A tyrosine sat amid the helices of this site, offering a binder both an aromatic ring to lean on and a hydroxyl to hydrogen-bond with. It belonged to the target, sigma-70 region 2 from Bacteroidales.

Target sequence: MNRKKDIEQLFRQHYVKMYNLARCILSDDDESKDVVSEVFAQILADDVVLVPGSEDGYLMRSVRNRCLNLIAHKSVKERVAKLLLDDSDVILSEETDERLDRLLLLIEDLEPPIRQLIFRLRYLQEKSYQEVADEVGVSKVTVFNHLSKAMDWIKEQFK

Starting minibinder, 72 residues: SLARRHARLIRLVRRLVRVLADEGAGDPEIREAVRRYREKVARIAREGPPTPESFAELREILRAVLDLLFDQ

Predicted structure:
């Protein structure tokens, strides 16, 4: 059996989905491509055995974990700068509420990184609980618990 | 740029209304408010070009949602 050809087929089959998840977390095209490539390189290097039917879950968890590790090392200043580039009109607009600007900055400080990801998928990308659960590789109950704890923490910062 | 700012405000309000819907799911008054806000946002999104009135309505919804989430 040609393991290299099997891995190449797996790469082609899952690339877009993996890239989209990484792009959601990192907001950087080159970093996202690098993460996806690194996941497949590691599978080849470590002779990882993928159980048929479990490939999607393994690959998505691997992408998520690498992205979350990268985010854990990014500076607060860089994270705020990415926010400003994406929603600068909202932050600088006199037509909005100052509490909104604060909320957007608090979202960037959500911990742990998986909780921030879940919050962004649910509320910034408007995904359903099931869609978030599937993309992150966790249960809907876990999604709900992360969202609840995120909102509890955010509300505490407004007091 | 006015149309772009209007579209961003619509998206922002829609996202915040979803936060409120999740947080207030057990409160009938909040569920009714969410229903009304979603209807208003959908109407504004359908009605074409931005007006001072549609901006004001969106800002009012934004403020009300933030009040319900954070000023309790």
């Amino acid at each position: 059996m040609n393991r290299k050809k099997d891995i190449e087929q797996l790469f082609r089959q899952h690339y877009v989905k993996m890239y989209n998840l990484a792009r959601c977390i990192l907001s950087d095209d080159d970093e996202s491509k690098d993460v996806v490539s690194e996941v497949f390189a590691q599978i080849l290097a470590d002779d990882v055995v993928l159980v048929p039917g479990s490939e999607d879950g393994y690959l998505m968890r691997s992408v998520r974990n690498r992205c979350l590790n990268l985010i854990a090392h990014k500076s607060v200043k860089e994270r705020v700068a990415k926010l400003l580039l994406d929603d600068s009109d909202v932050i600088l607009s006199e037509e909005t509420d100052e509490r909104l600007d604060r909320l957007l900055l608090l979202i960037e400080d959500l911990e742990p990184p998986i909780r921030q990801l879940i919050f962004r998928l649910r509320y910034l990308q408007e995904k359903s609980y099931q869609e978030v659960a599937d993309e992150v590789g966790v249960s809907k109950v876990t999604v709900f618990n992360h969202l609840s704890k995120a909102m509890d923490w955010i509300k505490e910062q407004f007091k | 740029s006015l149309a772009r700012r209007h579209a961003r405000l619509i998206r922002l309000v829609r996202r915040l209304v979803r936060v409120l819907a999740d947080e207030g799911a057990g409160d009938p008054e909040i569920r009714e408010a969410v229903r009304r806000y979603r209807e208003k946002v959908a109407r504004i999104a359908r009605e074409g070009p931005p007006t001072p009135e549609s901006f004001a309505e969106l800002r009012e919804i934004l403020r009300a949602v933030l009040d319900l989430l954070f000023d309790q």

All structures and outcomes here were computed, and no affinity was measured. Every mutation was in the binder; residues numbered above 72 are the target's.

At the start, binder helix 1 lay against that tyrosine, Tyr123, and its neighbours Arg122 and Glu126. Helix 3 ran past target Arg99 and reached a hydrophobic patch around Met151 and Phe158. Each candidate was made from and compared with the working design, the best so far.

The first candidate changed arginine 63 to proline, phenylalanine 70 to tyrosine and aspartate 71 to asparagine, and computed binding went down sharply. Phe70 had rested on the hydrophobic patch, and Asp71 had formed a salt bridge with target Arg99. No reliable pose emerged, so a helix disrupted by proline and a lost charge pair were only possible explanations.

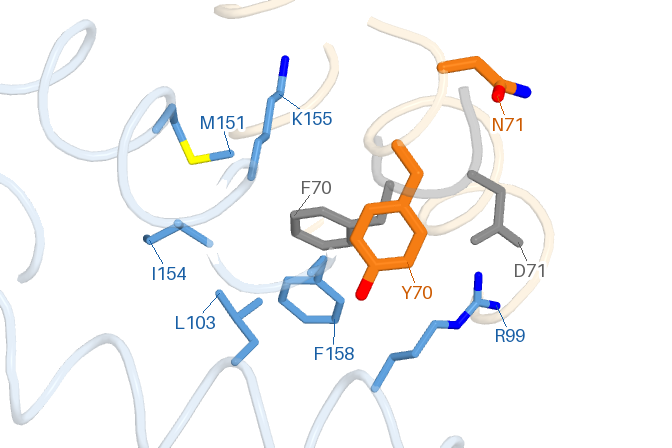
Phenylalanine 70 to tyrosine and aspartate 71 to asparagine, overlaid on the earlier pose near target Arg99 and Phe158, with old side chains gray, new ones orange and target residues blue. Throughout, dashed lines are the polar contacts of just the one model drawn; the text follows the consensus of the predictions, so the two can differ.

Mutating arginine 15 to tyrosine, valine 19 to phenylalanine and glutamate 23 to tyrosine greatly decreased predicted affinity. The new rings all found contacts, with Phe19 reaching target Phe119, but salt bridges to Glu126 and Lys155 disappeared. The binder shifted, and its Asp22 lost a hydrogen bond to Tyr129. The combined bulk may have unseated helix 1.

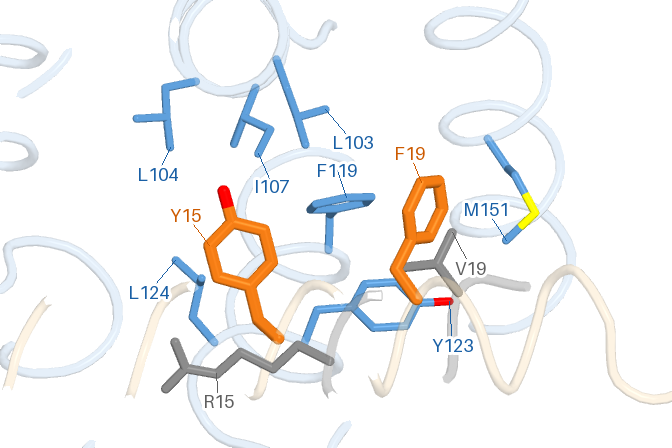
Arginine 15 to tyrosine and valine 19 to phenylalanine, beside target Phe119, Tyr123 and Leu124.

A candidate with glutamate 23 to tryptophan, leucine 69 to aspartate and aspartate 71 to tryptophan scored far below the working design. Trp23 spread onto target Phe144 and Leu147, Trp71 met Leu103 and Phe158, and Asp69 found no lasting partner. The pose moved, and the new packing apparently could not replace the salt bridges that Glu23 and Asp71 had made with Lys155 and Arg99.

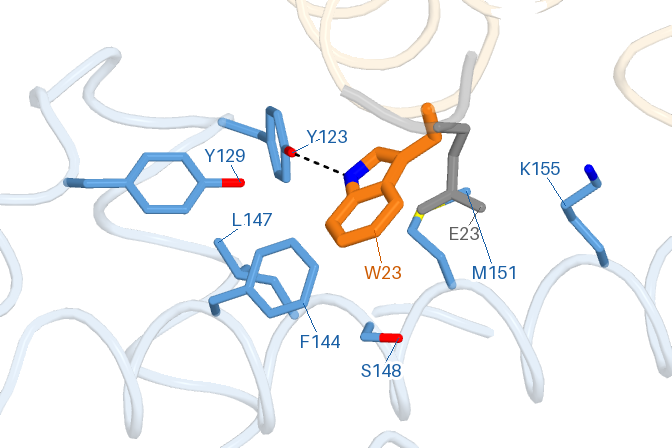
Glutamate 23 to tryptophan, with target Tyr123, Phe144, Leu147 and Lys155.

With phenylalanine 70 to methionine and aspartate 71 to isoleucine, computed binding went down steeply. The pair removed the ring from the hydrophobic patch and an acid from beside target Arg99. The binder could not be placed with confidence, though isoleucine's inability to pair with arginine was a plausible cost.

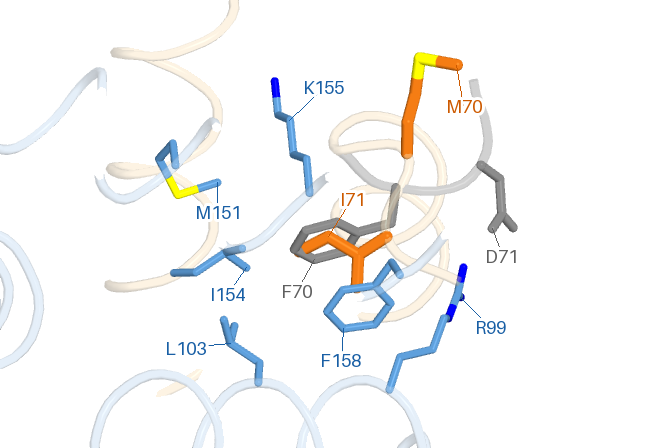
Phenylalanine 70 to methionine and aspartate 71 to isoleucine, overlaid on the earlier pose by target Arg99, Met151 and Phe158.

Changing valine 19 to alanine and aspartate 67 to tyrosine brought a large decrease in predicted affinity. Val19 had touched target Tyr123 and Met151, while Asp67 had paired with Arg99. The new arrangement was uncertain; less hydrophobic filling, the missing charge or both could have been responsible.

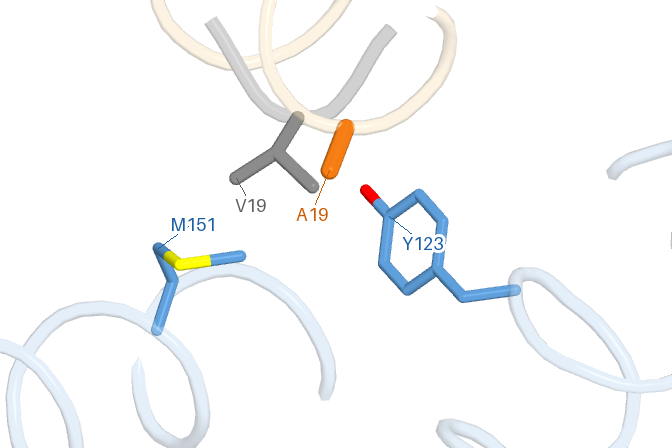
Valine 19 to alanine, next to target Tyr123 and Met151.

Next came glutamate 23 to tyrosine with phenylalanine 70 to tryptophan, which scored far below the working design. Tyr23 kept its predecessor's packing but offered target Lys155 a hydrogen bond in place of a salt bridge. Trp70 stayed on the patch, trading Lys155 for Leu103. These modest changes did not readily explain so large a drop, although Lys155 may have preferred a charged partner.

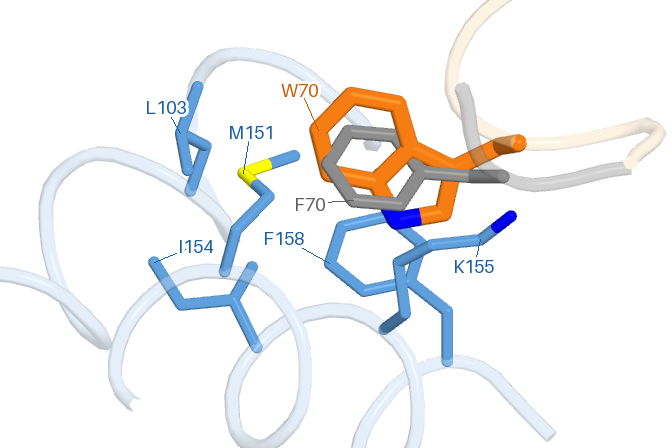
Phenylalanine 70 to tryptophan, among target Leu103, Met151, Ile154 and Phe158.

Leucine 12 to phenylalanine, arginine 18 to valine and glutamate 23 to isoleucine together sent computed binding far down. Leu12 had lain against target Leu100, and Arg18 had hydrogen-bonded to the backbone of Arg122, Glu126 and Lys127. No dependable pose was found, but a valine side chain cannot make such bonds, nor can isoleucine pair with Lys155.

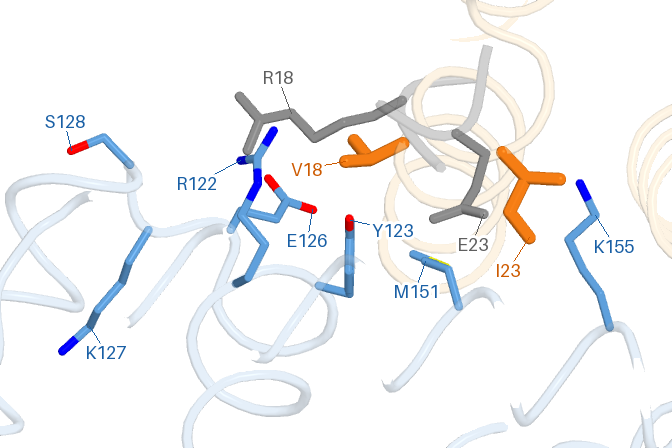
Arginine 18 to valine and glutamate 23 to isoleucine, with target Arg122, Glu126, Lys127 and Lys155.

After mutation of arginine 18 to serine and glutamate 23 to leucine, predicted affinity decreased greatly. The binder's position was again unresolved. Serine, though polar, was probably too short to reproduce arginine's bonds to the target backbone, and leucine had no charge to offer Lys155.

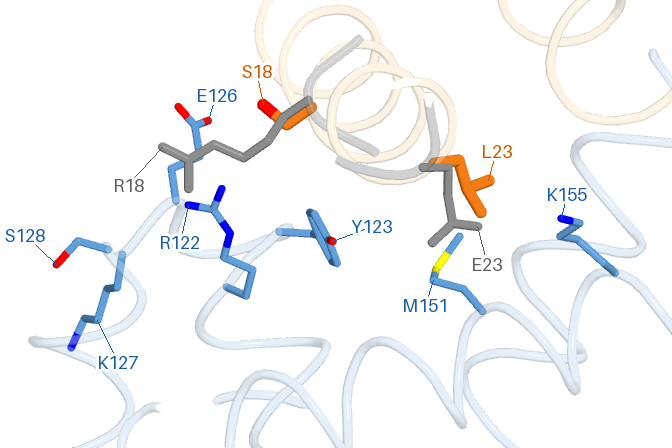
Arginine 18 to serine and glutamate 23 to leucine, near target Arg122, Glu126, Met151 and Lys155.

The candidate combining arginine 8 to histidine, phenylalanine 55 to arginine and phenylalanine 70 to valine scored far below the working design. Arg8 had made a salt bridge with target Asp89, Phe55 had only grazed Glu95, and Phe70 had covered the patch. Without a trustworthy pose, the contacts could not show which loss mattered.

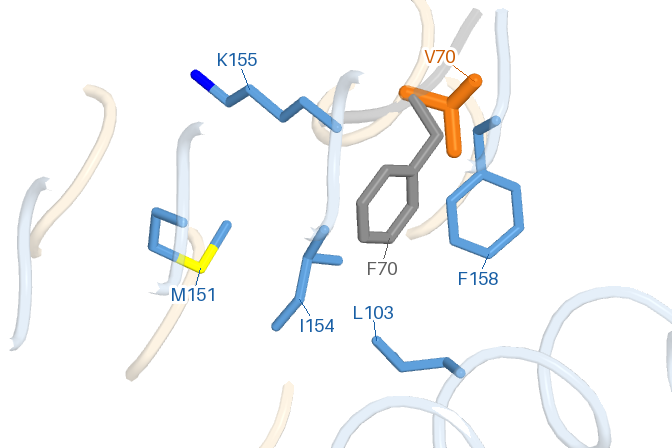
Phenylalanine 70 to valine, by target Met151, Ile154 and Phe158.

With valine 19 to methionine, glutamate 23 to aspartate and phenylalanine 70 to leucine, computed binding went up. Met19 retained target Tyr123 and Met151 and also reached Phe119, while the shorter Asp23 preserved the salt bridge to Lys155. Leu70 kept only Phe158, but binder Leu69 now met Met151 and Leu66 met Leu100, as Leu62 left Thr96. Flexible aliphatic packing with the charge intact may have fitted better, though no mutation was tested alone. This became the working design.

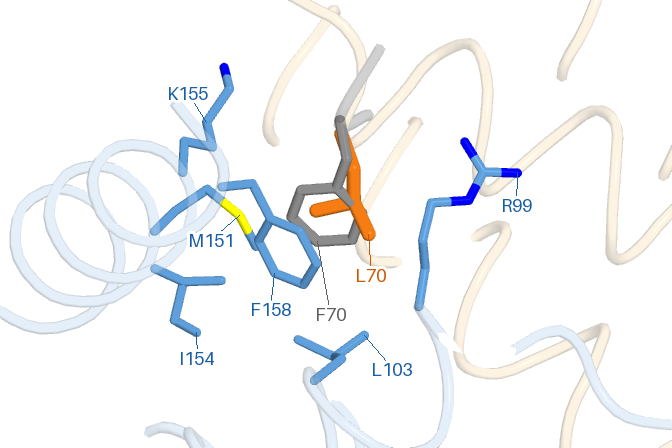
Phenylalanine 70 to leucine, with target Arg99, Met151 and Phe158.

Changing aspartate 23 to glutamate, leucine 66 to tryptophan and leucine 70 to threonine decreased predicted affinity sharply. Leu66 had sat against target Asp97 and Leu100, and Leu70 against Phe158. The model gave no firm placement. Tryptophan may have been too large for the former spot, or threonine too small and polar for the latter.

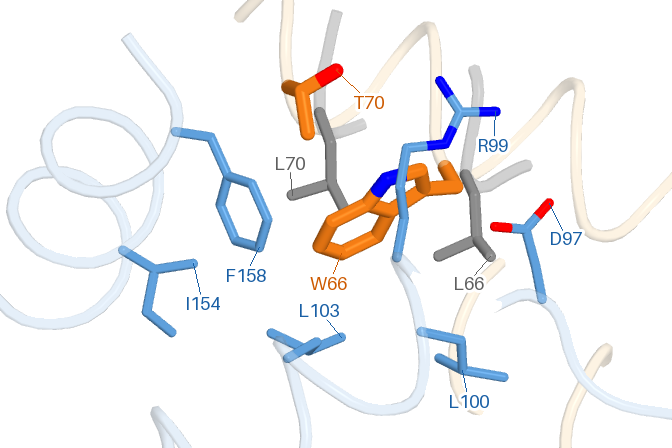
Leucine 66 to tryptophan and leucine 70 to threonine, beside target Asp97, Leu100 and Phe158.

A candidate carrying leucine 16 to tryptophan, arginine 63 to tyrosine and glutamine 72 to tyrosine scored far below the working design. The original residues had only brushed the target, and the new pose was unreliable, so contacts did not explain the result. There may have been little room for large rings.

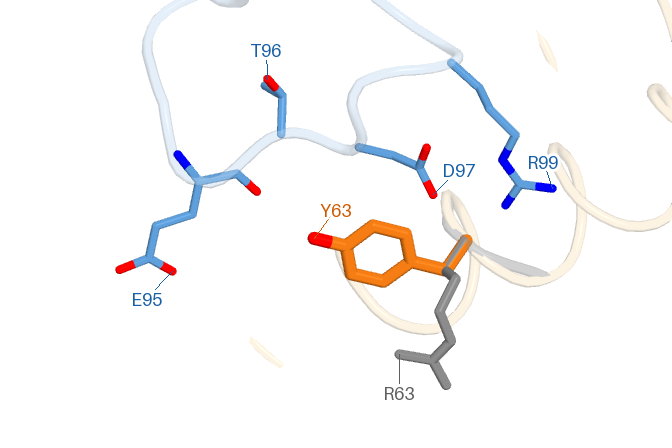
Arginine 63 to tyrosine, overlaid on the earlier pose near target Asp97 and Arg99.

For arginine 15 to lysine, leucine 66 to asparagine and aspartate 71 to asparagine, computed binding went down a long way. Lys15 kept the contacts with target Leu124 and Glu126, though not the salt bridge to Asp87. Asn66 scarcely reached the surface leucine had covered, and Asn71 let go of Arg99. The losses on helix 3 seemed the likelier cause.

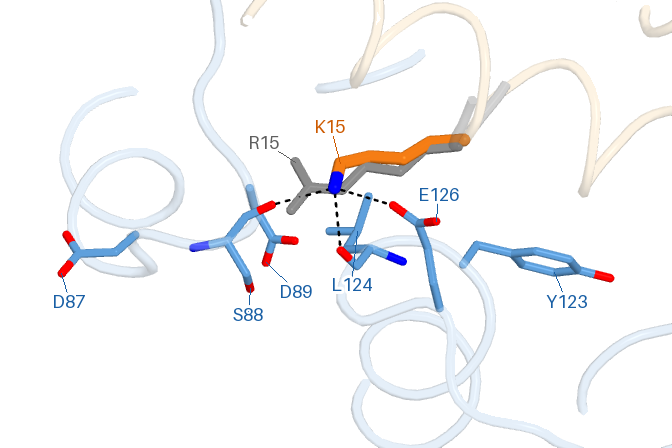
Arginine 15 to lysine, with target Asp87, Leu124 and Glu126.

Mutating arginine 15 to alanine and glutamine 72 to arginine increased predicted affinity. Ala15 gave up salt bridges to target Asp87 and Glu126 and a hydrogen bond to the Leu124 backbone, and binder Leu12 lost touch with Leu100. Gln72 had skimmed Phe158, whereas Arg72 had no stable partner. The contacts did not account for the gain, but Arg15 was evidently dispensable in this setting. Both mutations entered the working design.

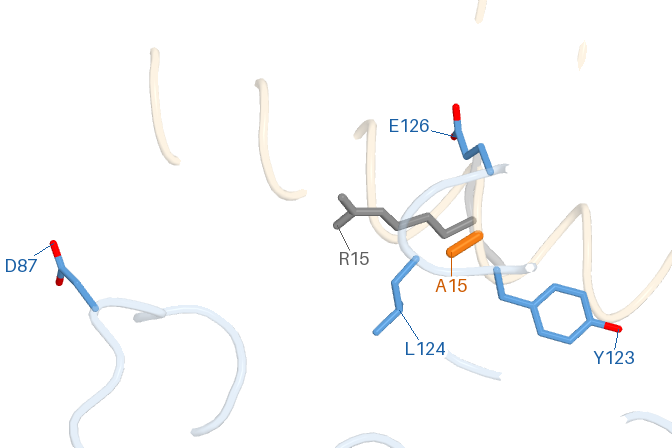
Arginine 15 to alanine, near target Asp87, Tyr123, Leu124 and Glu126.

The combination of aspartate 22 to arginine, aspartate 23 to glutamate and arginine 59 to histidine scored below this working design. Asp22 had paired with target Arg122 and hydrogen-bonded to Tyr123 and Tyr129. Arg22 kept a bond to Tyr129 but turned toward Phe144, Leu147 and Ser148, perhaps repelled by Arg122. Glu23 still paired with Lys155, while His59 lost arginine's hydrogen bond to the Glu95 backbone.

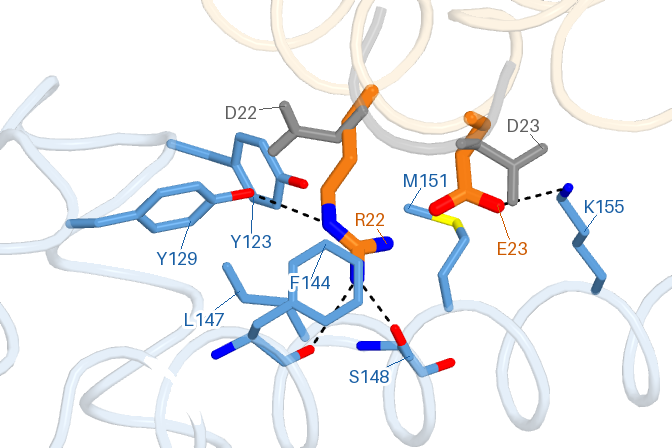
Aspartate 22 to arginine and aspartate 23 to glutamate, among target Tyr123, Tyr129, Ser148 and Lys155.

With leucine 66 to lysine and leucine 70 to methionine, computed binding went down. Lys66 lost leucine's packing against target Asp97 and Leu100 and brought a positive charge close to Arg99. Met70 held Phe158 but no longer touched Arg99. Repulsion and poorer packing probably outweighed gains elsewhere, which included a salt bridge from binder Arg11 to Asp89.

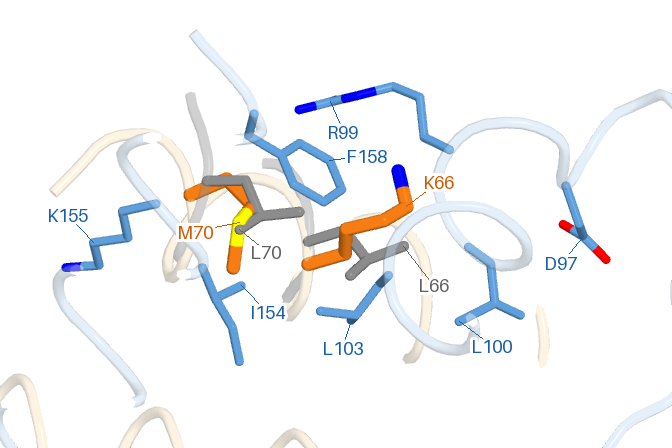
Leucine 66 to lysine and leucine 70 to methionine, by target Asp97, Arg99, Leu100 and Phe158.

The best design overall carried arginine 15 to alanine, valine 19 to methionine, glutamate 23 to aspartate, phenylalanine 70 to leucine and glutamine 72 to arginine. It scored far above the start, with a confidently predicted interface.

Final sequence: SLARRHARLIRLVRALVRMLADDGAGDPEIREAVRRYREKVARIAREGPPTPESFAELREILRAVLDLLLDR

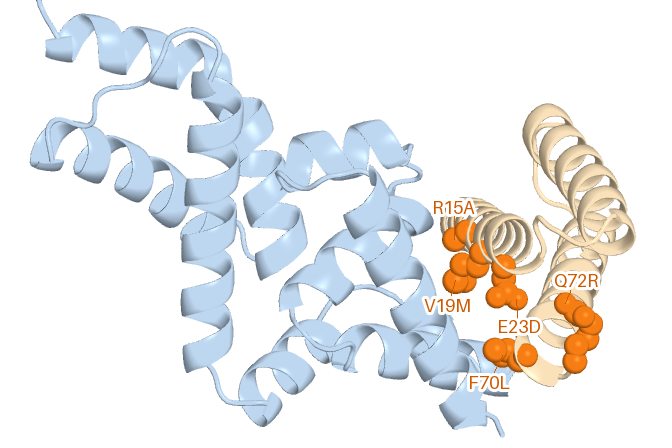
The whole final complex, with the target pale blue, the binder pale orange and side chains that differ from the start as orange spheres.

Because mutations always came in groups, the preferences of single positions remained inferences. On binder helix 1, the predictions favored arginine at 18 to bond with the target backbone, and a flexible hydrophobic methionine at 19 against Leu103, Phe119, Tyr123 and Met151. They also favored aspartate at 22 for Arg122, Tyr123 and Tyr129, and an acid at 23 for Lys155. Alanine sufficed at 15.

On helix 3, the predictions favored leucines at 66, 69 and 70 against target Leu100, Met151 and Phe158, aspartates at 67 and 71 around Arg99, and arginine at 59 beside Glu95. They argued against removing the interface acids, shortening Arg18, placing a polar or positive side chain at 66, or adding large aromatic rings, even where those rings found new contacts.